# Designing a nanobody against an acyl carrier protein

The target was an acyl carrier protein from Actinomycetes, possibly a single domain of a larger chain.

Target sequence: MPSPPSPDEFLTVLEDAYEAAKRIRRTIRMEDDIARGLGIDSLDAMELLLVLEQTYGAALIDAPAIADVETVGDLYDLLVPLTGPSP

The binder was a 123-residue nanobody with this starting sequence: EVQLVESGGGLVQPGGSLTLSCAASGFTSGNYAMAWYRQAPGKKRELVAGINSDGSTKYMDSVKGRFTISRDNAKNSVYLQMNSLRAEDTAVYYCATLQIVEVDGRSRLHVLWGQGTLVTVSS

Structure prediction before any mutation:
């Protein structure tokens, strides 16, 4: 069973996806607001969520708690339980 | 209450065409993206095509030149014209929306997901 990603692994995956989508390399931090802090539109957000979903096997977009996500850290906290158990 | 209603799926032969439709109701703002995802049995979900409120689009590489996404903002609807269909396009196609809403200066993600419409491409 895959383990949940570490914060650093998660941020690296997200930074790579951001660069692919926006063609700009930037550092992403857990406290960044998803839209305003990263300067992404709605379609960019859908693409980033899909990359995370495919990378970690997690159904992020249709998770009910997605509506409570405001920051990158909130997204990480949603992702961790969806990637499987870690005893 | 916002709802997504998908239609247009069915059985077609290779080389055929279909048009998928998705109507969204209950949005009070036009600042949202609409997209089509698909998932075939045993495969990961893929983003097929998406369109922003300003009309800008994105397509996965394997459908470029064959599929066209469009939207009618007056009807809050998105369409996916699928031409030159191949067996590999067989999947359940899902309409999804994502709106970034601002509440007290903070951004939130408002995501809706349709129930899916089956497209089968088979001789």
């Amino acid at each position: 069973m895959p383990s949940p990603p570490s914060p650093d692994e998660f941020l690296t995956v997200l930074e790579d996806a951001y660069e692919a989508a926006k063609r700009i390399r930037r550092t992403i931090r857990m406290e960044d607001d998803i839209a305003r802090g990263l300067g992404i539109d709605s379609l960019d957000a859908m693409e980033l969520l899909l990359v995370l979903e495919q990378t970690y096997g997690a159904a992020l977009i249709d998770a009910p708690a997605i509506a409570d996500v405001e920051t990158v850290g909130d997204l990480y906290d949603l992702l961790v339980p969806l990637t499987g158990p870690s005893p | 209450e916002v709802q997504l209603v998908e239609s247009g799926g069915g059985l077609v032969q290779p080389g055929g065409s279909l048009t998928l439709s998705c109507a969204a109701s209950g949005f009070t703002s036009g600042n949202y993206a609409m997209a089509w995802y698909r998932q075939a049995p045993g495969k990961k979900r893929e983003l097929v095509a998406g369109i922003n409120s300003d009309g800008s689009t994105k397509y996965m590489d394997s459908v470029k030149g064959r599929f066209t996404i469009s939207r009618d903002n007056a009807k809050n609807s998105v369409y996916l014209q699928m031409n030159s269909l191949r067996a590999e396009d067989t999947a359940v196609y899902y309409c999804a929306t994502l709106q970034i809403v601002e509440v007290d200066g903070r951004s939130r993600l408002h995501v809706l997901w349709g129930q899916g419409t089956l497209v089968t491409v088979s001789s």

The target's site was largely helical. It combined a hydrophobic surface (L43, M46, L50, I61, I66) with acidic groups (D41, D44, E47, D68, E70) and a loop bearing A35 and R36. Numbering here is sequential along each chain and follows no antibody scheme.

All structures and outcomes below were predicted by computation and have not been tested experimentally. Each step mutated the best binder so far, called the reference.

## 1. S107Y+R108K

Against the reference, the S107Y+R108K variant roughly tied on predicted affinity. In CDR3, tyrosine rested against target A35 and R36, which serine had only grazed. Lysine stayed beside target E70 but lost arginine's salt bridge. Gain and loss may have cancelled, and the starting design remained the reference.

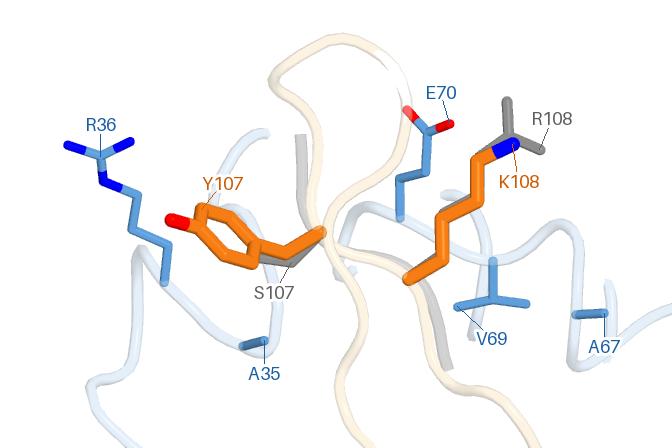
S107Y+R108K near target A35, R36 and E70, with old side chains gray, new ones orange and target residues blue. Only one of the repeated predictions is pictured each time, with dashes for its possible hydrogen bonds; the text goes by what most predictions agree on, which may be fewer bonds.

## 2. Y32T+A33Y+S107G

The computed verdict on Y32T+A33Y+S107G was destabilizing for binding. The variant had no reliable bound arrangement and was dropped. In the reference, CDR1 residue A33 lay against target S42 and L43. Tyrosine may have been too bulky there, although the other mutations could also have contributed.

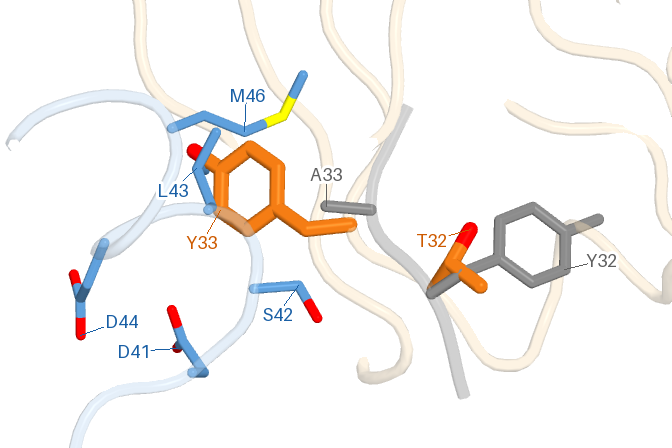
A33Y+Y32T laid onto the reference pose, near target D41, S42 and L43.

## 3. K58R+Q99G+S107I

With K58R+Q99G+S107I, the nanobody was predicted to bind less readily. Arginine in CDR2 kept lysine's salt bridges to target D44 and E47 and added D41, while both new CDR3 residues made little contact. Elsewhere, binder A33, A35 and R45 lost contacts with target S42, M46 and D62, respectively, perhaps outweighing that gain. The reference stood.

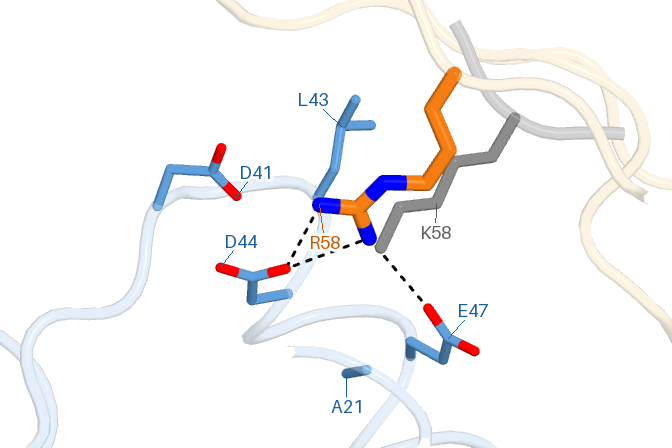
K58R near target D41, L43, D44 and E47.

## 4. A96V+G105W+V111K

The A96V+G105W+V111K variant lost to the reference on predicted affinity and was discarded. In CDR3, neither V96 nor W105 engaged the target steadily, and glycine's backbone hydrogen bond to target R36 disappeared. K111 hydrogen-bonded to the backbone of target I61 but gave up valine's contact with I66.

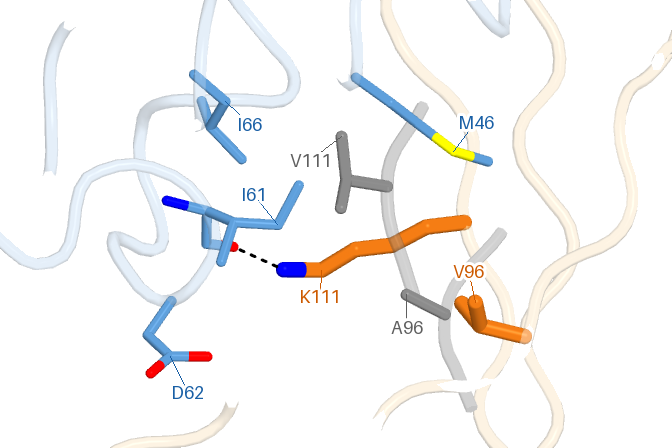
V111K+A96V near target M46, I61 and I66.

## 5. L98Y+L109Y

For L98Y+L109Y, the prediction was destabilized binding, so neither mutation was kept. In CDR3, Y98 retained target S42 and M46 but lost A45. Y109 left target I66 for I34, A45 and V69, while binder V111 lost target I61. The larger rings may have fitted this hydrophobic surface less well than the leucines.

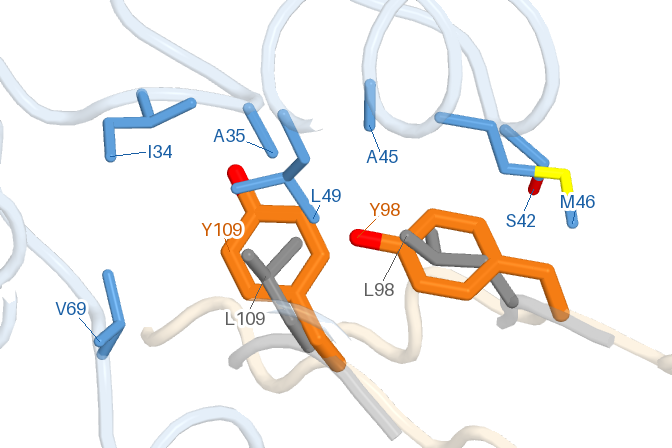
L98Y+L109Y near target I34, S42, A45, M46 and V69.

## 6. S56T+S107K

Carrying S56T+S107K, the nanobody was expected to bind less readily and was set aside. Threonine in CDR2 gained contact with target L43. K107 reached target A35 and R36, bringing two positive charges together. Repulsion might explain why binder G105 lost its hydrogen bond to R36 and binder R108 released target E70.

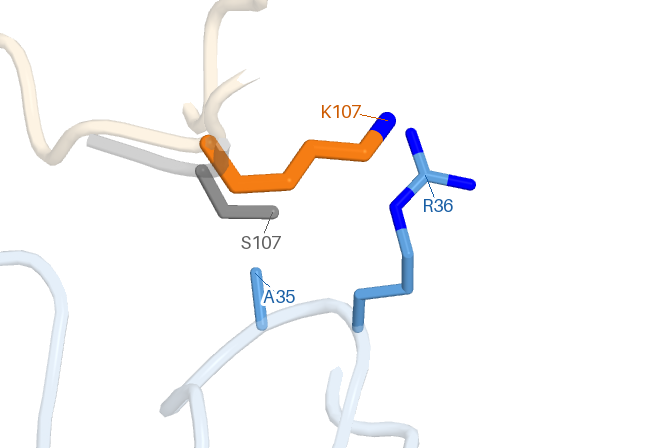
S107K beside target A35 and R36.

## 7. N52E+K58R+V111G

Against the reference, N52E+K58R+V111G won on predicted affinity. In CDR2, asparagine had hydrogen-bonded to target D41 and the L43 backbone. Glutamate bonded to the backbones of both S42 and L43, despite the nearby negative charge of D41. Binder R58 formed salt bridges with target D41 and D44, possibly easing that repulsion.

G111 gave up valine's hydrophobic contacts, while framework Y37 gained a hydrogen bond to target E47. No single mutation could be credited, and all three entered the new reference.

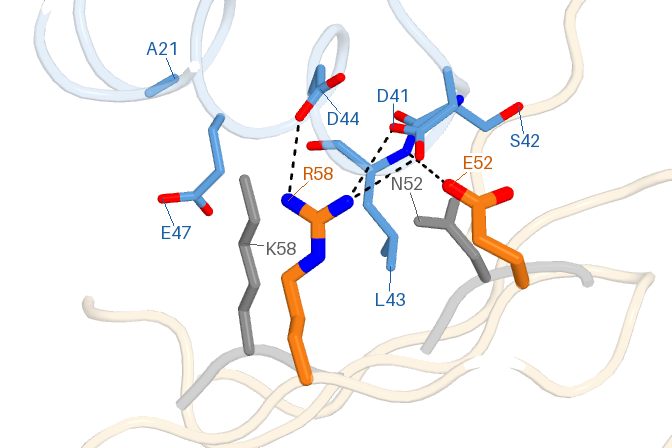
N52E+K58R near target D41, S42, L43 and D44.

## 8. S107Y+L109I

The computed verdict on S107Y+L109I was stabilizing for binding, making this the reference. Tyrosine again lay against target A35 and R36. Isoleucine preserved leucine's contact with target I66 and its backbone hydrogen bond with A67. Some contacts disappeared, including a salt bridge from binder E102 to target R36. Since S107Y had only tied alongside R108K, its partner mutation apparently mattered.

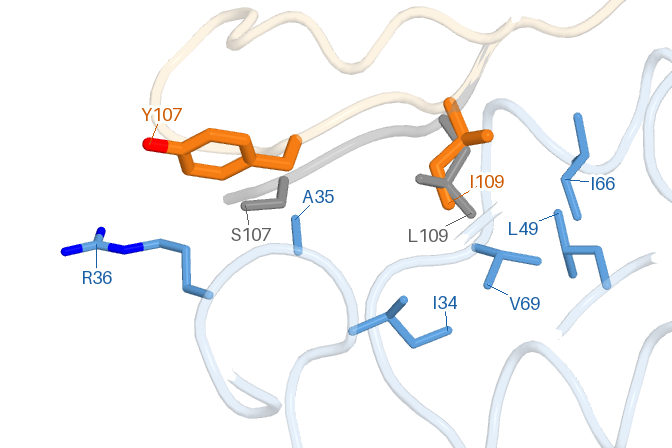
S107Y+L109I near target A35, R36 and I66.

## 9. A96V+I109D

With A96V+I109D, the nanobody was predicted to bind less readily, and the reference held. Valine reached target M46, but aspartate lost isoleucine's hold on target I66 and A67. Binder Y107 also left target A35 and R36. A carboxylate is costly to strip of water, so it probably suited this hydrophobic spot poorly.

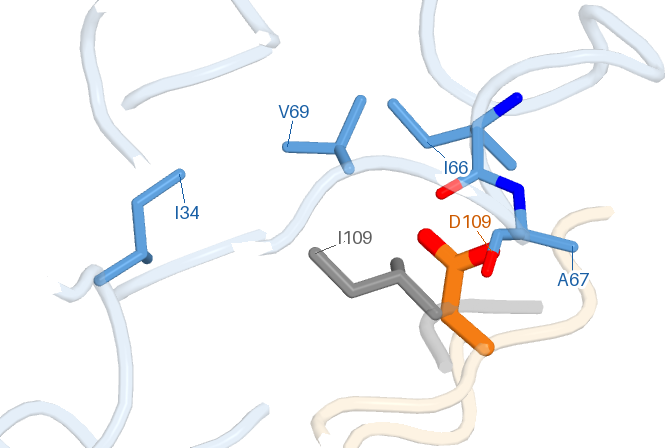
I109D near target I34, I66, A67 and V69.

## 10. I100H+Y107L

The I100H+Y107L variant trailed the reference on predicted affinity and was dropped. Histidine, like the isoleucine before it, hardly met the target. L107 kept target A35 but lost R36, and binder A33 lost target S42. A flat aromatic ring may cover arginine better than leucine can.

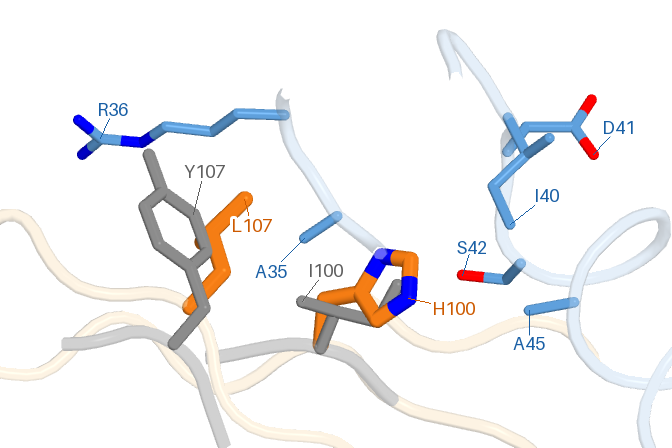
I100H+Y107L near target A35, R36 and S42.

## 11. R58G+I109F

R58G+I109F was modelled as strongly destabilizing for binding and was not kept. Glycine removed the salt bridges to target D41 and D44, while phenylalanine met target I34 and A45 instead of I66 and A67. The nanobody changed position, and its Y37 lost target E47. Disturbing two anchors together could explain the large loss.

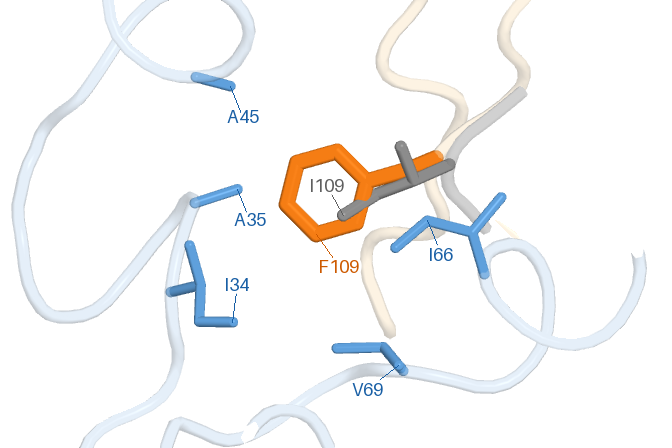
I109F near target I34, A45 and I66.

## 12. R58V+G111I

Carrying R58V+G111I, the nanobody was expected to bind far less readily, leaving the reference unchanged. Valine touched target L43 and E47 but could not replace arginine's salt bridges. I111 lay against target I61 without the backbone hydrogen bond that glycine had by then acquired. The binder again moved, and its Y37 lost target E47 and L50. Removal of R58 was a plausible common cause.

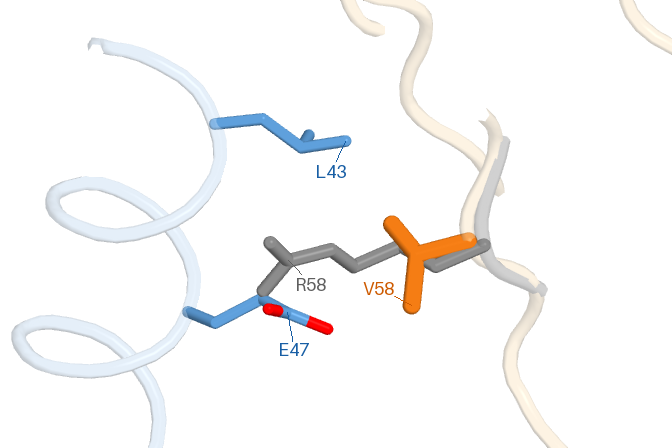
R58V near target L43 and E47, with the old binder laid onto the new pose.

## 13. A35S+E52D+T97R

Against the reference, A35S+E52D+T97R lost heavily on predicted affinity and was discarded. D52 kept a negative charge near target D41 but lost glutamate's hydrogen bonds to the S42 and L43 backbones, probably because it was too short. Binder positions 35 and 97 made little contact before or after. Farther away, binder R108 and I109 lost their bonds to target D68 and A67.

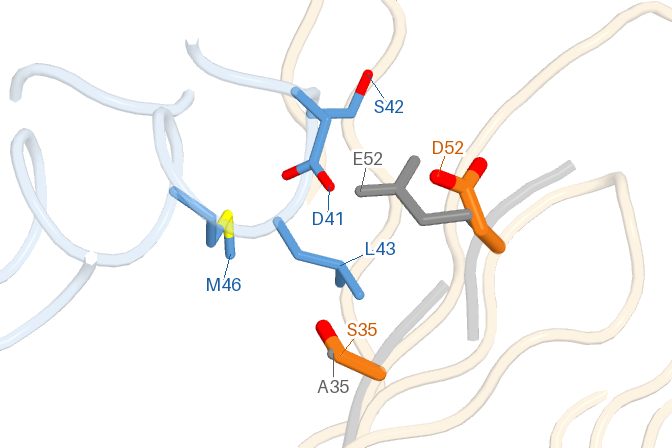
E52D+A35S near target D41, S42, L43 and M46.

## 14. Q99G+V103E

For Q99G+V103E, the prediction was stabilized binding, and the variant became the reference. Direct contacts did not explain this: in CDR3, G99 only brushed target S42, and position 103 still had no lasting partner. Elsewhere, binder A96 gained target M46 and binder R106 hydrogen-bonded to the target D68 backbone, although binder A33 lost target S42. The loop may have settled differently.

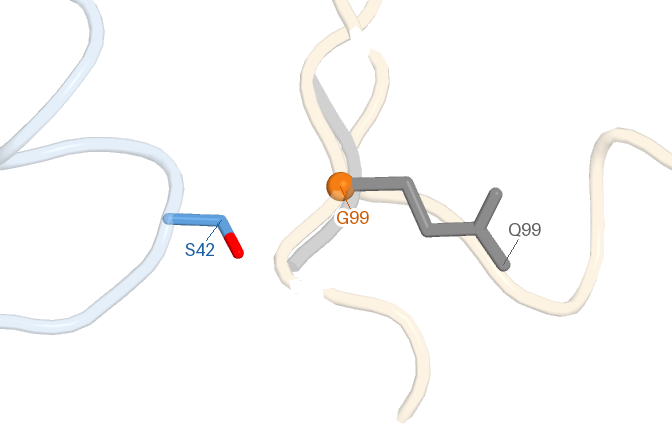
Q99G beside target S42.

## 15. G50D+R108I

With G50D+R108I, the nanobody was predicted to bind far less readily and was rejected. It could not be placed reliably on the target. Isoleucine could not reproduce arginine's salt bridge to target D68 or its hydrogen bond to the A67 backbone. Aspartate added bulk and charge in CDR2, where glycine had sat near target L43. Either change could have been responsible.

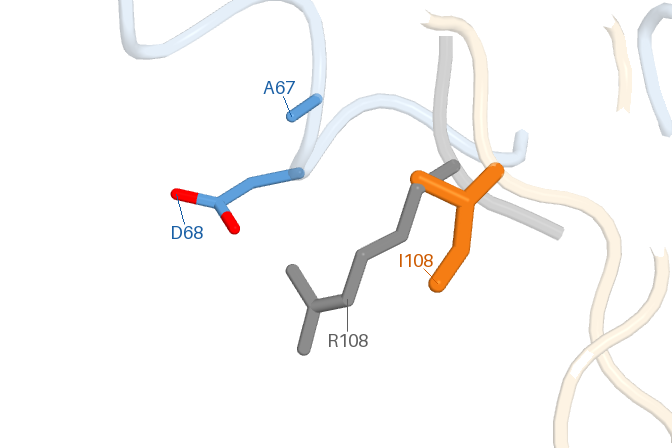
R108I near target A67 and D68.

## 16. G50S+L98N+I100D

The G50S+L98N+I100D variant fell far behind on predicted affinity, so the reference stood. Again, no dependable complex emerged. Binder L98 had rested on target S42 and M46, and binder I100 on target A35. Polar replacements probably undermined that packing, though crowding from G50S could not be excluded.

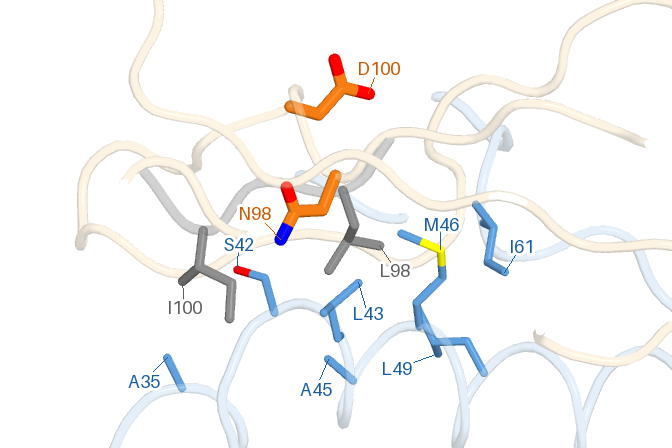
L98N+I100D laid onto the reference pose, near target A35, S42 and M46.

## 17. R58Y+T97V

The computed verdict on R58Y+T97V was destabilizing for binding, and neither mutation was kept. Tyrosine only skimmed target L43, and the salt bridges to D41 and D44 vanished. Binder position 97 remained marginal, while binder R106 lost its hydrogen bond to target D68. This again suggested a need for positive charge at position 58.

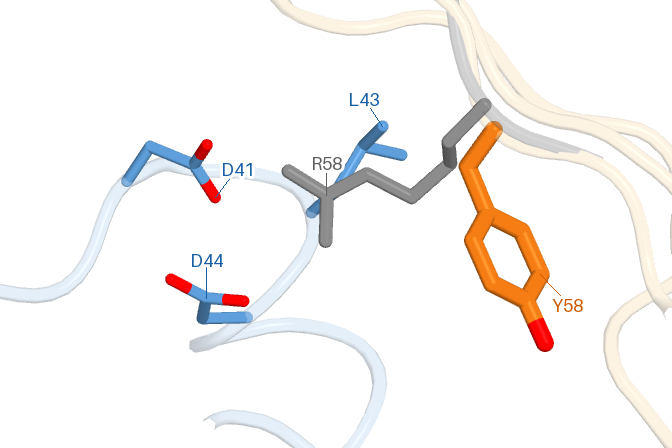
R58Y near target D41, L43 and D44.

## What this target wants from a binder

The best design came from step 14 and carried N52E+K58R+Q99G+V103E+S107Y+L109I+V111G. It was predicted to bind far better than the start, with a confidently modelled interface.

Final sequence: EVQLVESGGGLVQPGGSLTLSCAASGFTSGNYAMAWYRQAPGKKRELVAGIESDGSTRYMDSVKGRFTISRDNAKNSVYLQMNSLRAEDTAVYYCATLGIVEEDGRYRIHGLWGQGTLVTVSS

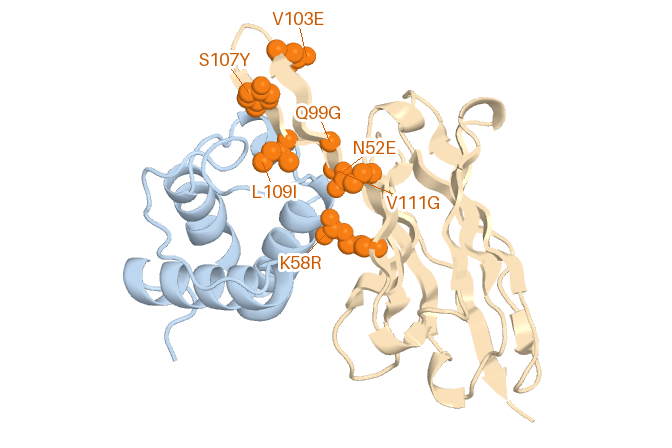
The final complex, with the target pale blue, the binder pale orange and side chains that differ from the start as orange spheres.

In CDR2, the predictions favored glutamate at 52, long enough to reach the target S42 and L43 backbones, together with arginine at 58 facing target D41 and D44.

In CDR3, they favored aliphatic side chains at 98, 100 and 109, against target M46, A35 and I66, respectively. Tyrosine at 107 covered target A35 and R36, and arginines at 106 and 108 paired with target E70 and D68. Framework Y37 and W113 covered the hydrophobic surface around target L50, though neither was varied.

The predictions disfavored variants that removed the charge at binder position 58, shortened E52, placed lysine at 107, enlarged A33 or G50, or put polar or aromatic residues at 98 or 109. Because every step combined mutations, these preferences remain inferences.